The starting design was a 116-residue nanobody modelled against a salivary lipocalin from triatomine bugs. Its CDR3 lay across a largely nonpolar patch of the target's strands, CDR1 met an adjoining loop, and parts of CDR1, CDR2 and the framework gathered around a proline-rich stretch near the target's N-terminus.

Target sequence: MKTIIAVFFFGVVTYAYTPKPPHVVSKCEEKTPKAGFQSSQFFTGTWFVTQAVYVTTSVCHKFDAKMTGSTISVTADGYYEIGNKRDFYNVPCTGTDVTKNGKFTLTCQPKRKSDTSTKNTINVQVDVTVLETDYNKYALVYRCATSGPRITDNYLVLQRKEDDQISNLDKILKSQGLVPDNMISRKKSKNVCIQMPTA

Starting nanobody: QLQLVESGGGLVQAGGSMRLSCAASGSISGFWTGWHRQAPGKQRELVAAIKNGGIWYDDSVKGRFTISRDNTKNTVYLQMNSLKVEDTAVYYCARLSGAFPFLDYWGQGTQVTVSS

Computed backbone of the complex, before any changes:
Amino acid sequence: MKTIIAVFFFGVVTYAYTPKPPHVVSKCEEKTPKAGFQSSQFFTGTWFVTQAVYVTTSVCHKFDAKMTGSTISVTADGYYEIGNKRDFYNVPCTGTDVTKNGKFTLTCQPKRKSDTSTKNTINVQVDVTVLETDYNKYALVYRCATSGPRITDNYLVLQRKEDDQISNLDKILKSQGLVPDNMISRKKSKNVCIQMPTA
Amino acid sequence: QLQLVESGGGLVQAGGSMRLSCAASGSISGFWTGWHRQAPGKQRELVAAIKNGGIWYDDSVKGRFTISRDNTKNTVYLQMNSLKVEDTAVYYCARLSGAFPFLDYWGQGTQVTVSS
């Protein structure tokens, strides 16, 4: 492994071309949700993932959401990488808007669509903090997923229309300590998303 | 279900060496497989992982620990040299499914105790 070190420039160390295991954290970060969050305006319709800090296939996903009373339903169906393979999963998620403050815990049960003979019940806890949103164009969320002892997190930009240009999005990302130029984007990953195998 | 069985832990003096083994009941090919550790009162942390085409180490163990794999035996090894008291932990073998944490498999853990 060769490392190009730019430590003297701004104290930043960048490891290019180094393969990494999945992003794993020891615990979920405590993030401040959007003040005055309106759950019923957020949990309706479709959100496309258009940017992510980690994991290229994340920017190929969409979420369909609805809210009935305090009950939240989200489907995150799509292609997921499991080992060296990409398979299509149905991912129903449910939760309850108990705190009404922009933080949610969802329970998701991914199932492989193509193999009904494999009947695993797997629960993944997904904690979501909505950091910013205008409800009708974009959202920035912190997502922390737990299954057994493994915890992974990410930041996701969600958009109602996958190709919209969102004014001030870079400013919003920077306010959360993110670097817009380092984000994985759906636009730049179109070849990856188009080439995903069909279920 | 894939099963992972750790062995090789125990008591060792600071500066000593120890080798952990993780035997998988099925294929680990195509998956990051490696070792997490959990010290008393601390959270579980990834220490080292191996996949075809890649090896990763946490900075706290680089140069002291070496991960390797024998694909014919579906076994992953962790050679731990120059052990320090702060390496004391339960060491867990894991096969990681991907970036989303469903379908991970975990061993039951093996205790490593480094005495001064």

All structures and outcomes here were predicted rather than measured, so real binding may differ. Numbering is sequential along each chain, not by an antibody scheme, and residues belong to the nanobody unless marked as the target's. Each candidate was made from, and compared with, the working design, meaning the best up to that point.

The first candidate, F31H, changed a CDR1 phenylalanine that rested on target I82 and G83. Predicted affinity fell sharply, and the nanobody could no longer be placed reliably on the target. Histidine is smaller and more polar than phenylalanine and was probably a poor partner for the isoleucine.

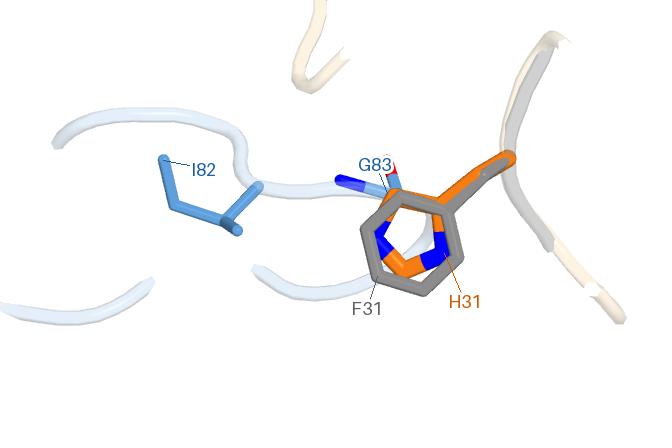
F31H overlaid on the earlier pose beside target I82 and G83, with the old side chain gray, the new one orange and target residues blue. Here and below, any dashes link polar atoms that lie close in one sampled model; the text goes by what most predictions agree on, which may be fewer bonds.

W32G removed a CDR1 tryptophan that lay along target P19, K20, P21 and P22 and hydrogen-bonded to the lysine's backbone. The modelled interaction became much weaker, again with no dependable placement. Aromatic rings stack well on prolines, and glycine presumably left this stretch uncovered.

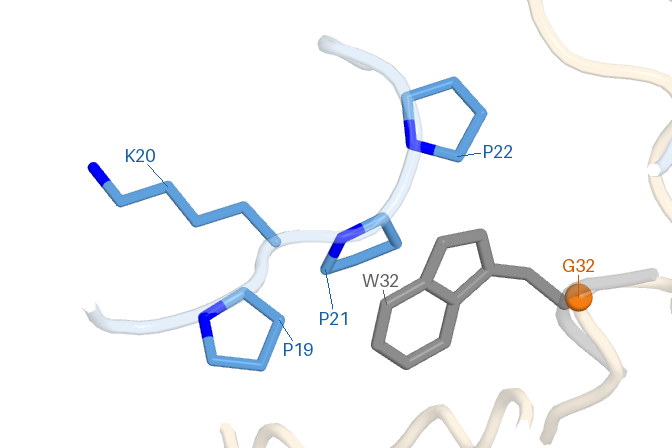
W32G overlaid on the earlier pose, with target P19 through P22.

In CDR3, P101V replaced a proline that touched target V124, A145, T146, S147 and R150. Predicted affinity rose, and this became the working design. The nanobody shifted, with valine giving up target V124 and reaching target I151. S29 replaced G30 as a hydrogen-bond partner of target N84, and H36 and L96 met target V24, while W32 lost its hydrogen bond and R44 left target P149. Valine favors an extended backbone and lacks proline's ring constraint, which may have let the loop settle better along the target's strands.

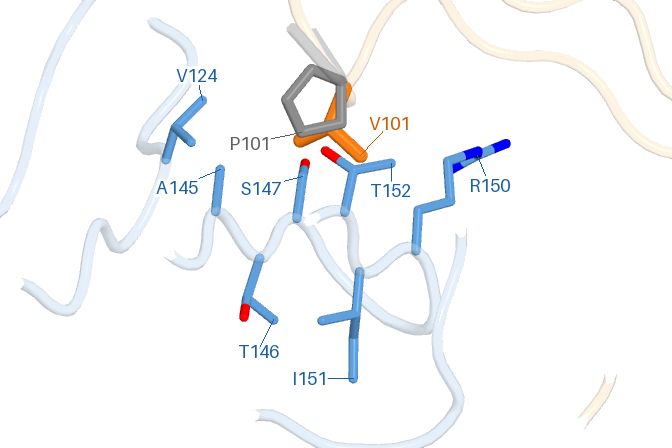
P101V among target V124, A145 to S147, and R150 to T152.

G54F/F102Y altered a CDR2 glycine with no consistent contact and a CDR3 phenylalanine that sat on target P110, I122 and V124. The modelled interaction got stronger, and both mutations were carried forward. F54 reached target P19, Y102 kept the same partners, and A99 came against target I82. Either the added ring or the tyrosine hydroxyl could have helped, and this candidate did not separate them.

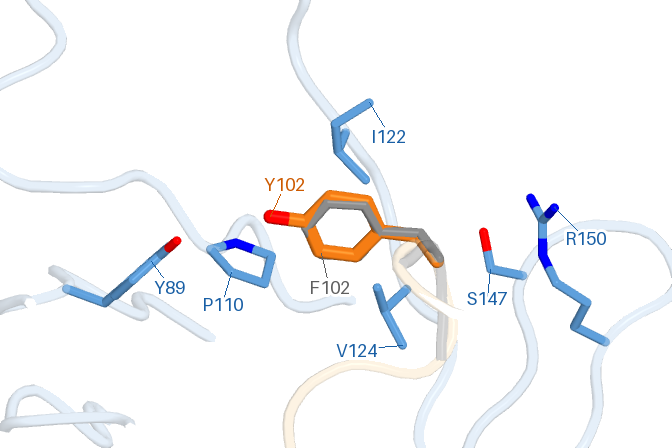
F102Y with nearby target residues, including P110, I122 and V124.

G30Y/L103M changed a CDR1 glycine that grazed target G83 and N84, together with a CDR3 leucine that leaned on target I82. There was a large decrease in predicted affinity, and the pair was dropped. Y30 lay against target N84, but the hydrogen bond from S29 to that residue disappeared, and M103 found no lasting partner. Crowding at the target loop, loss of the leucine's nonpolar contact, or both may have been responsible.

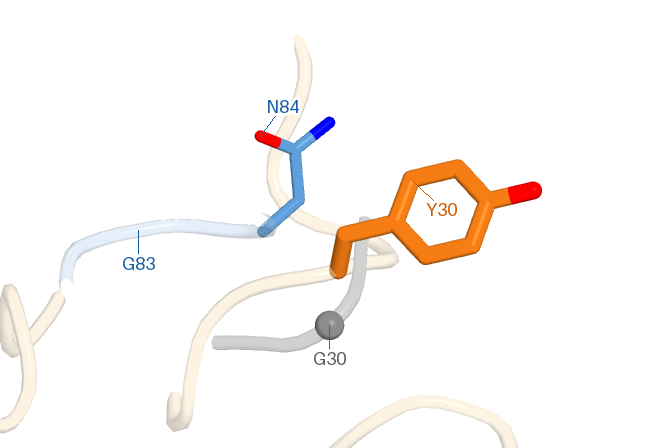
G30Y next to target G83 and N84.

V101P restored the original proline where valine now touched target A145 to S147 and R150 to T152. Predicted affinity fell steeply, so valine stayed. Proline retained only target R150. Although Q43 and R44 engaged target S26 and S97 made a backbone hydrogen bond to target G83, the contacts of S29, A99 and F100 with target N84, I82 and V91, respectively, were lost. This reinforced the idea that valine let CDR3 follow the strands more closely.

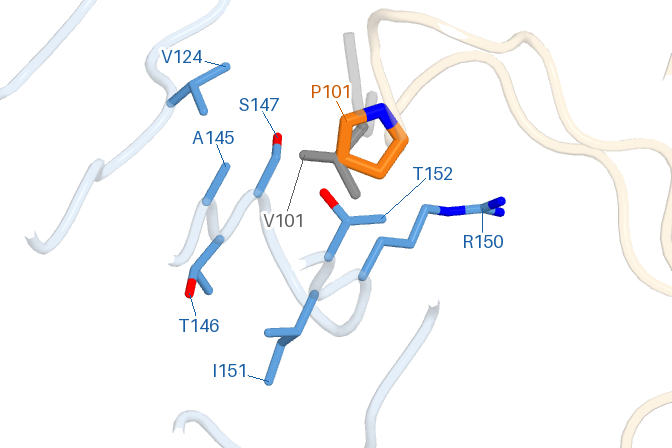
V101P with target V124, A145 to S147, and R150 to T152.

A49I enlarged a CDR2 alanine that only brushed target P21. Predicted affinity increased, and the mutation joined the working design. Isoleucine packed against that proline, while L96 lost a contact with target P22. The longer aliphatic side chain probably filled a gap that alanine's methyl group had left open.

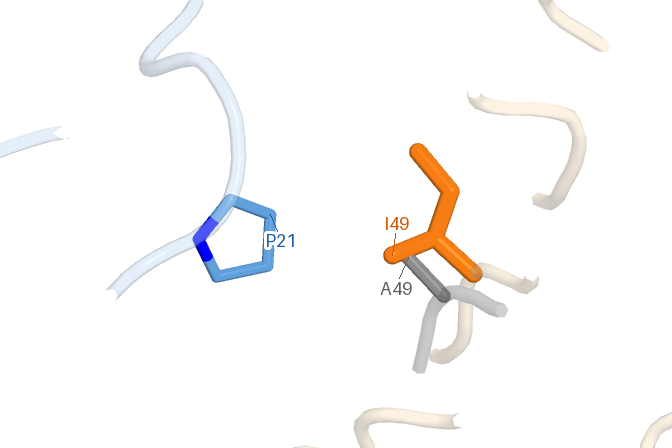
A49I beside target P21.

Y102F removed the hydroxyl from the tyrosine lying on target P110, I122 and V124. The modelled interaction weakened, and tyrosine was retained. The phenylalanine left that patch and made only glancing contact with target S147, P149 and R150. Because F54 was unchanged, this comparison showed that tyrosine contributed in its own right. Its hydroxyl may have helped orient the ring, but no hydrogen bond to the target was evident, and phenylalanine had occupied the same patch in earlier designs.

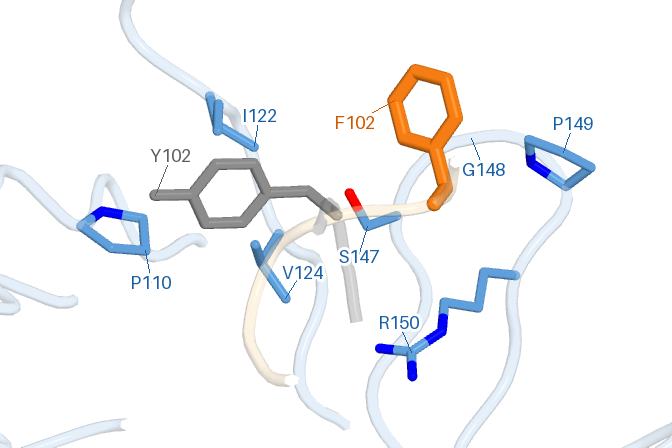
Y102F with target P110, I122, V124 and S147 through R150.

S29T added a methyl group to the CDR1 serine that hydrogen-bonded to target N84. Predicted affinity was essentially unchanged, and the working design kept serine. Threonine merely skimmed target G83 and N84, suggesting that this hydrogen bond was worth little by itself.

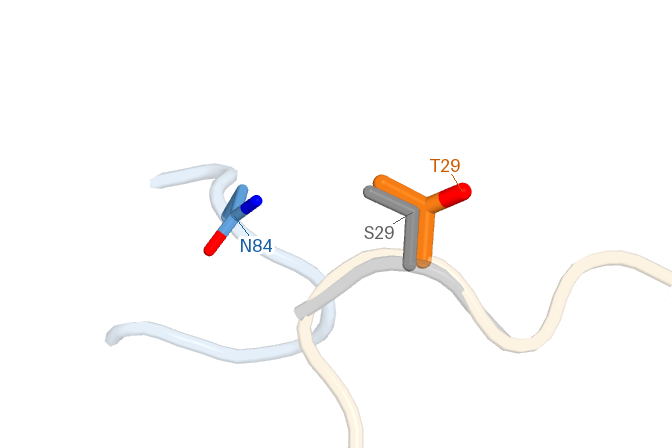
S29T near target N84.

G98P replaced a CDR3 glycine in light contact with target P22, V55, T56 and T57. Predicted affinity decreased greatly, and glycine remained. In a shifted pose, proline sat loosely by target P22, V55 and E81. W32 traded target V55 for K20, and S97 and D104 gained contacts with target R150, but F100 left target I82 and V101 left target A145. The loop likely needed a backbone shape that glycine allows and proline does not.

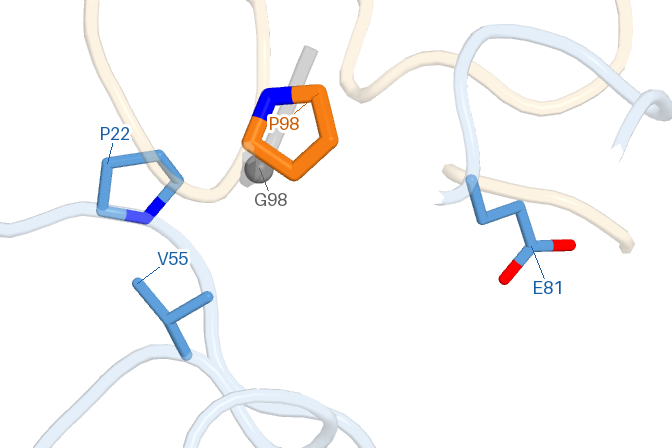
G98P among target P22, V55 and E81.

F31Y added a hydroxyl to the ring resting on target I82 and G83. The modelled interaction held about steady, and phenylalanine was kept. Tyrosine made the same contacts. Taken with F31H, this suggested that the site needed a sizeable, mostly nonpolar ring but could tolerate a polar tip.

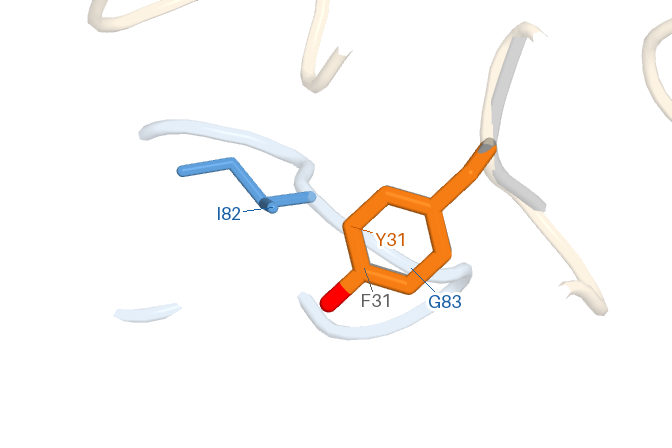
F31Y beside target I82 and G83.

L103W put tryptophan in place of the leucine against target I82. A large fall in predicted affinity followed, and the mutation was set aside. W103 had no stable contact with the target. S29 lost its hydrogen bond, Y102 left target P110, and W32 moved from target V55 toward target P19 and K20, although K51 gained a salt bridge with target E81. The bulky ring probably could not fit the leucine's space and disturbed its neighbors.

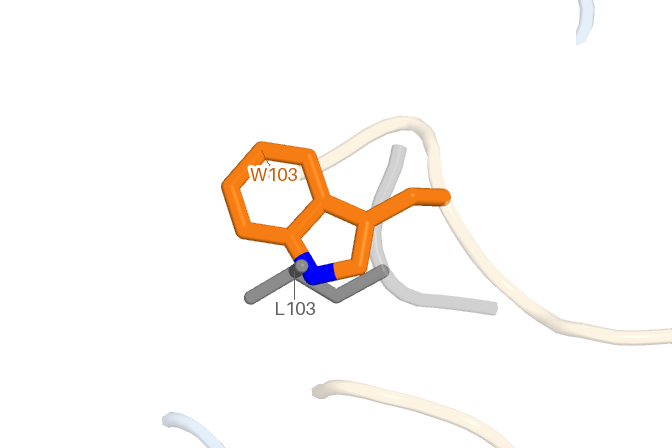
L103W with the earlier nanobody overlaid on the new pose and no target residue near enough to draw.

W32Y exchanged the tryptophan, by then on target P21, P22 and V55, for a smaller aromatic residue. Predicted affinity stayed about level, leaving the working design as it was. Tyrosine kept target P22 and V55, while F54 picked up target P21. In light of W32G, an aromatic surface seemed to matter more than tryptophan specifically, at least with F54 present.

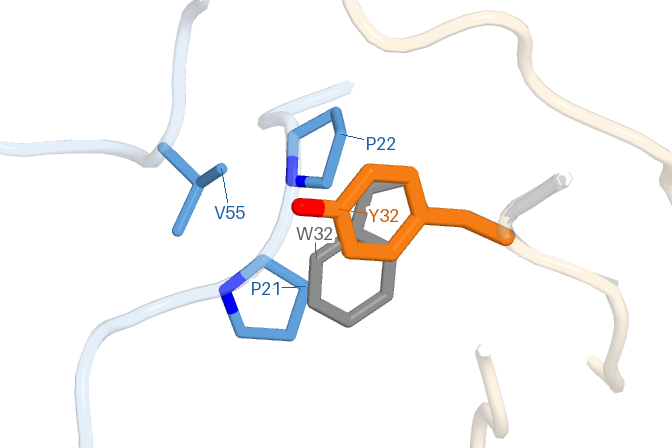
W32Y with target P21, P22 and V55.

S97K introduced a long, positively charged side chain at a CDR3 serine that lightly touched target E81 and I82. The modelled interaction got far weaker, so serine was retained. Lysine lay on target I82 and formed a backbone hydrogen bond with target G83. The nanobody shifted, bringing K51, W56 and G98 to target E81, K20 and R150, respectively, while F31 and A99 came off target I82 and S29 lost its hydrogen bond. The new contacts apparently could not repay the disrupted packing around the isoleucine.

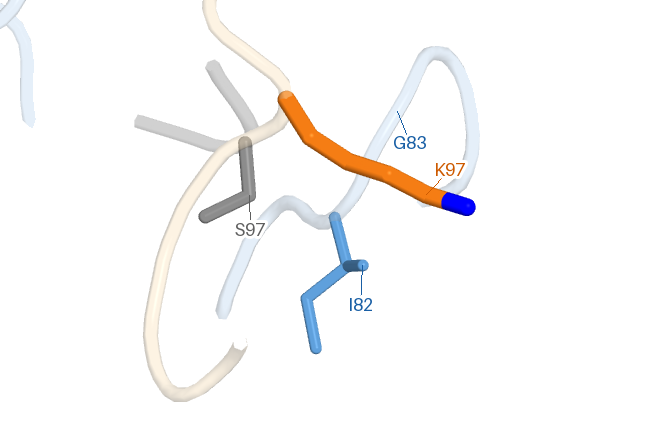
S97K next to target I82 and G83.

I49F/L96V changed the isoleucine on target P21 and a CDR3 leucine on target V24. Predicted affinity decreased, and neither mutation was adopted. F49 still touched target P21, whereas V96 met target P22 instead of V24. The ring may have been too bulky or the valine too short, but neither was tested alone.

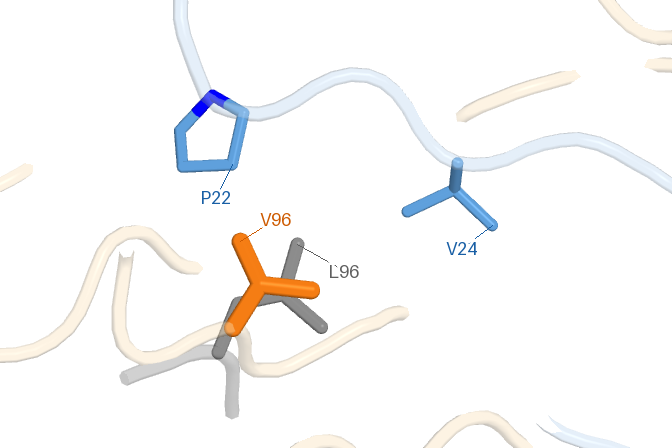
L96V with target P22 and V24.

The best design overall carried A49I/G54F/P101V/F102Y. Its predicted affinity was far higher than that of the starting nanobody, and its interface was modelled with confidence.

Final nanobody: QLQLVESGGGLVQAGGSMRLSCAASGSISGFWTGWHRQAPGKQRELVAIIKNGFIWYDDSVKGRFTISRDNTKNTVYLQMNSLKVEDTAVYYCARLSGAFVYLDYWGQGTQVTVSS

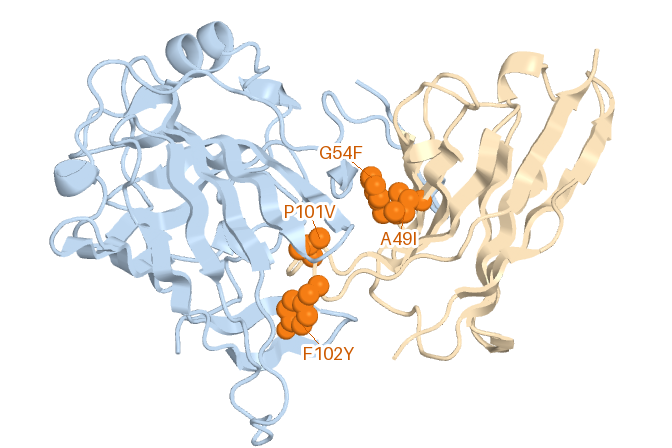
The final complex, with the target pale blue, the nanobody pale orange and the side chains of A49I/G54F/P101V/F102Y as orange spheres.

For this target, the predictions favored well-fitted nonpolar contact, led by CDR3. F100 covered target Y80, I82, Y89, V91 and P110, though it was never varied. Valine was preferred to proline at 101, along target A145 to S147, R150 and I151, and tyrosine to phenylalanine at 102, on target P110, I122 and V124. Target I82 was a hub, also met by A99, L103 and position 31, where phenylalanine or tyrosine served equally. The target's proline-rich stretch suited tryptophan or tyrosine at 32 and isoleucine at 49, with L46 and W56 alongside and L96 on target V24. F54 had no consistent contact in the final complex, and its own value remained unresolved.

The predictions disfavored histidine at 31, glycine at 32, lysine at 97, proline at 98 or 101, and tryptophan at 103, as well as the pairs G30Y/L103M and I49F/L96V. The hydrogen bond from S29 appeared dispensable, and new polar contacts did not rescue candidates that lost packing around target I82.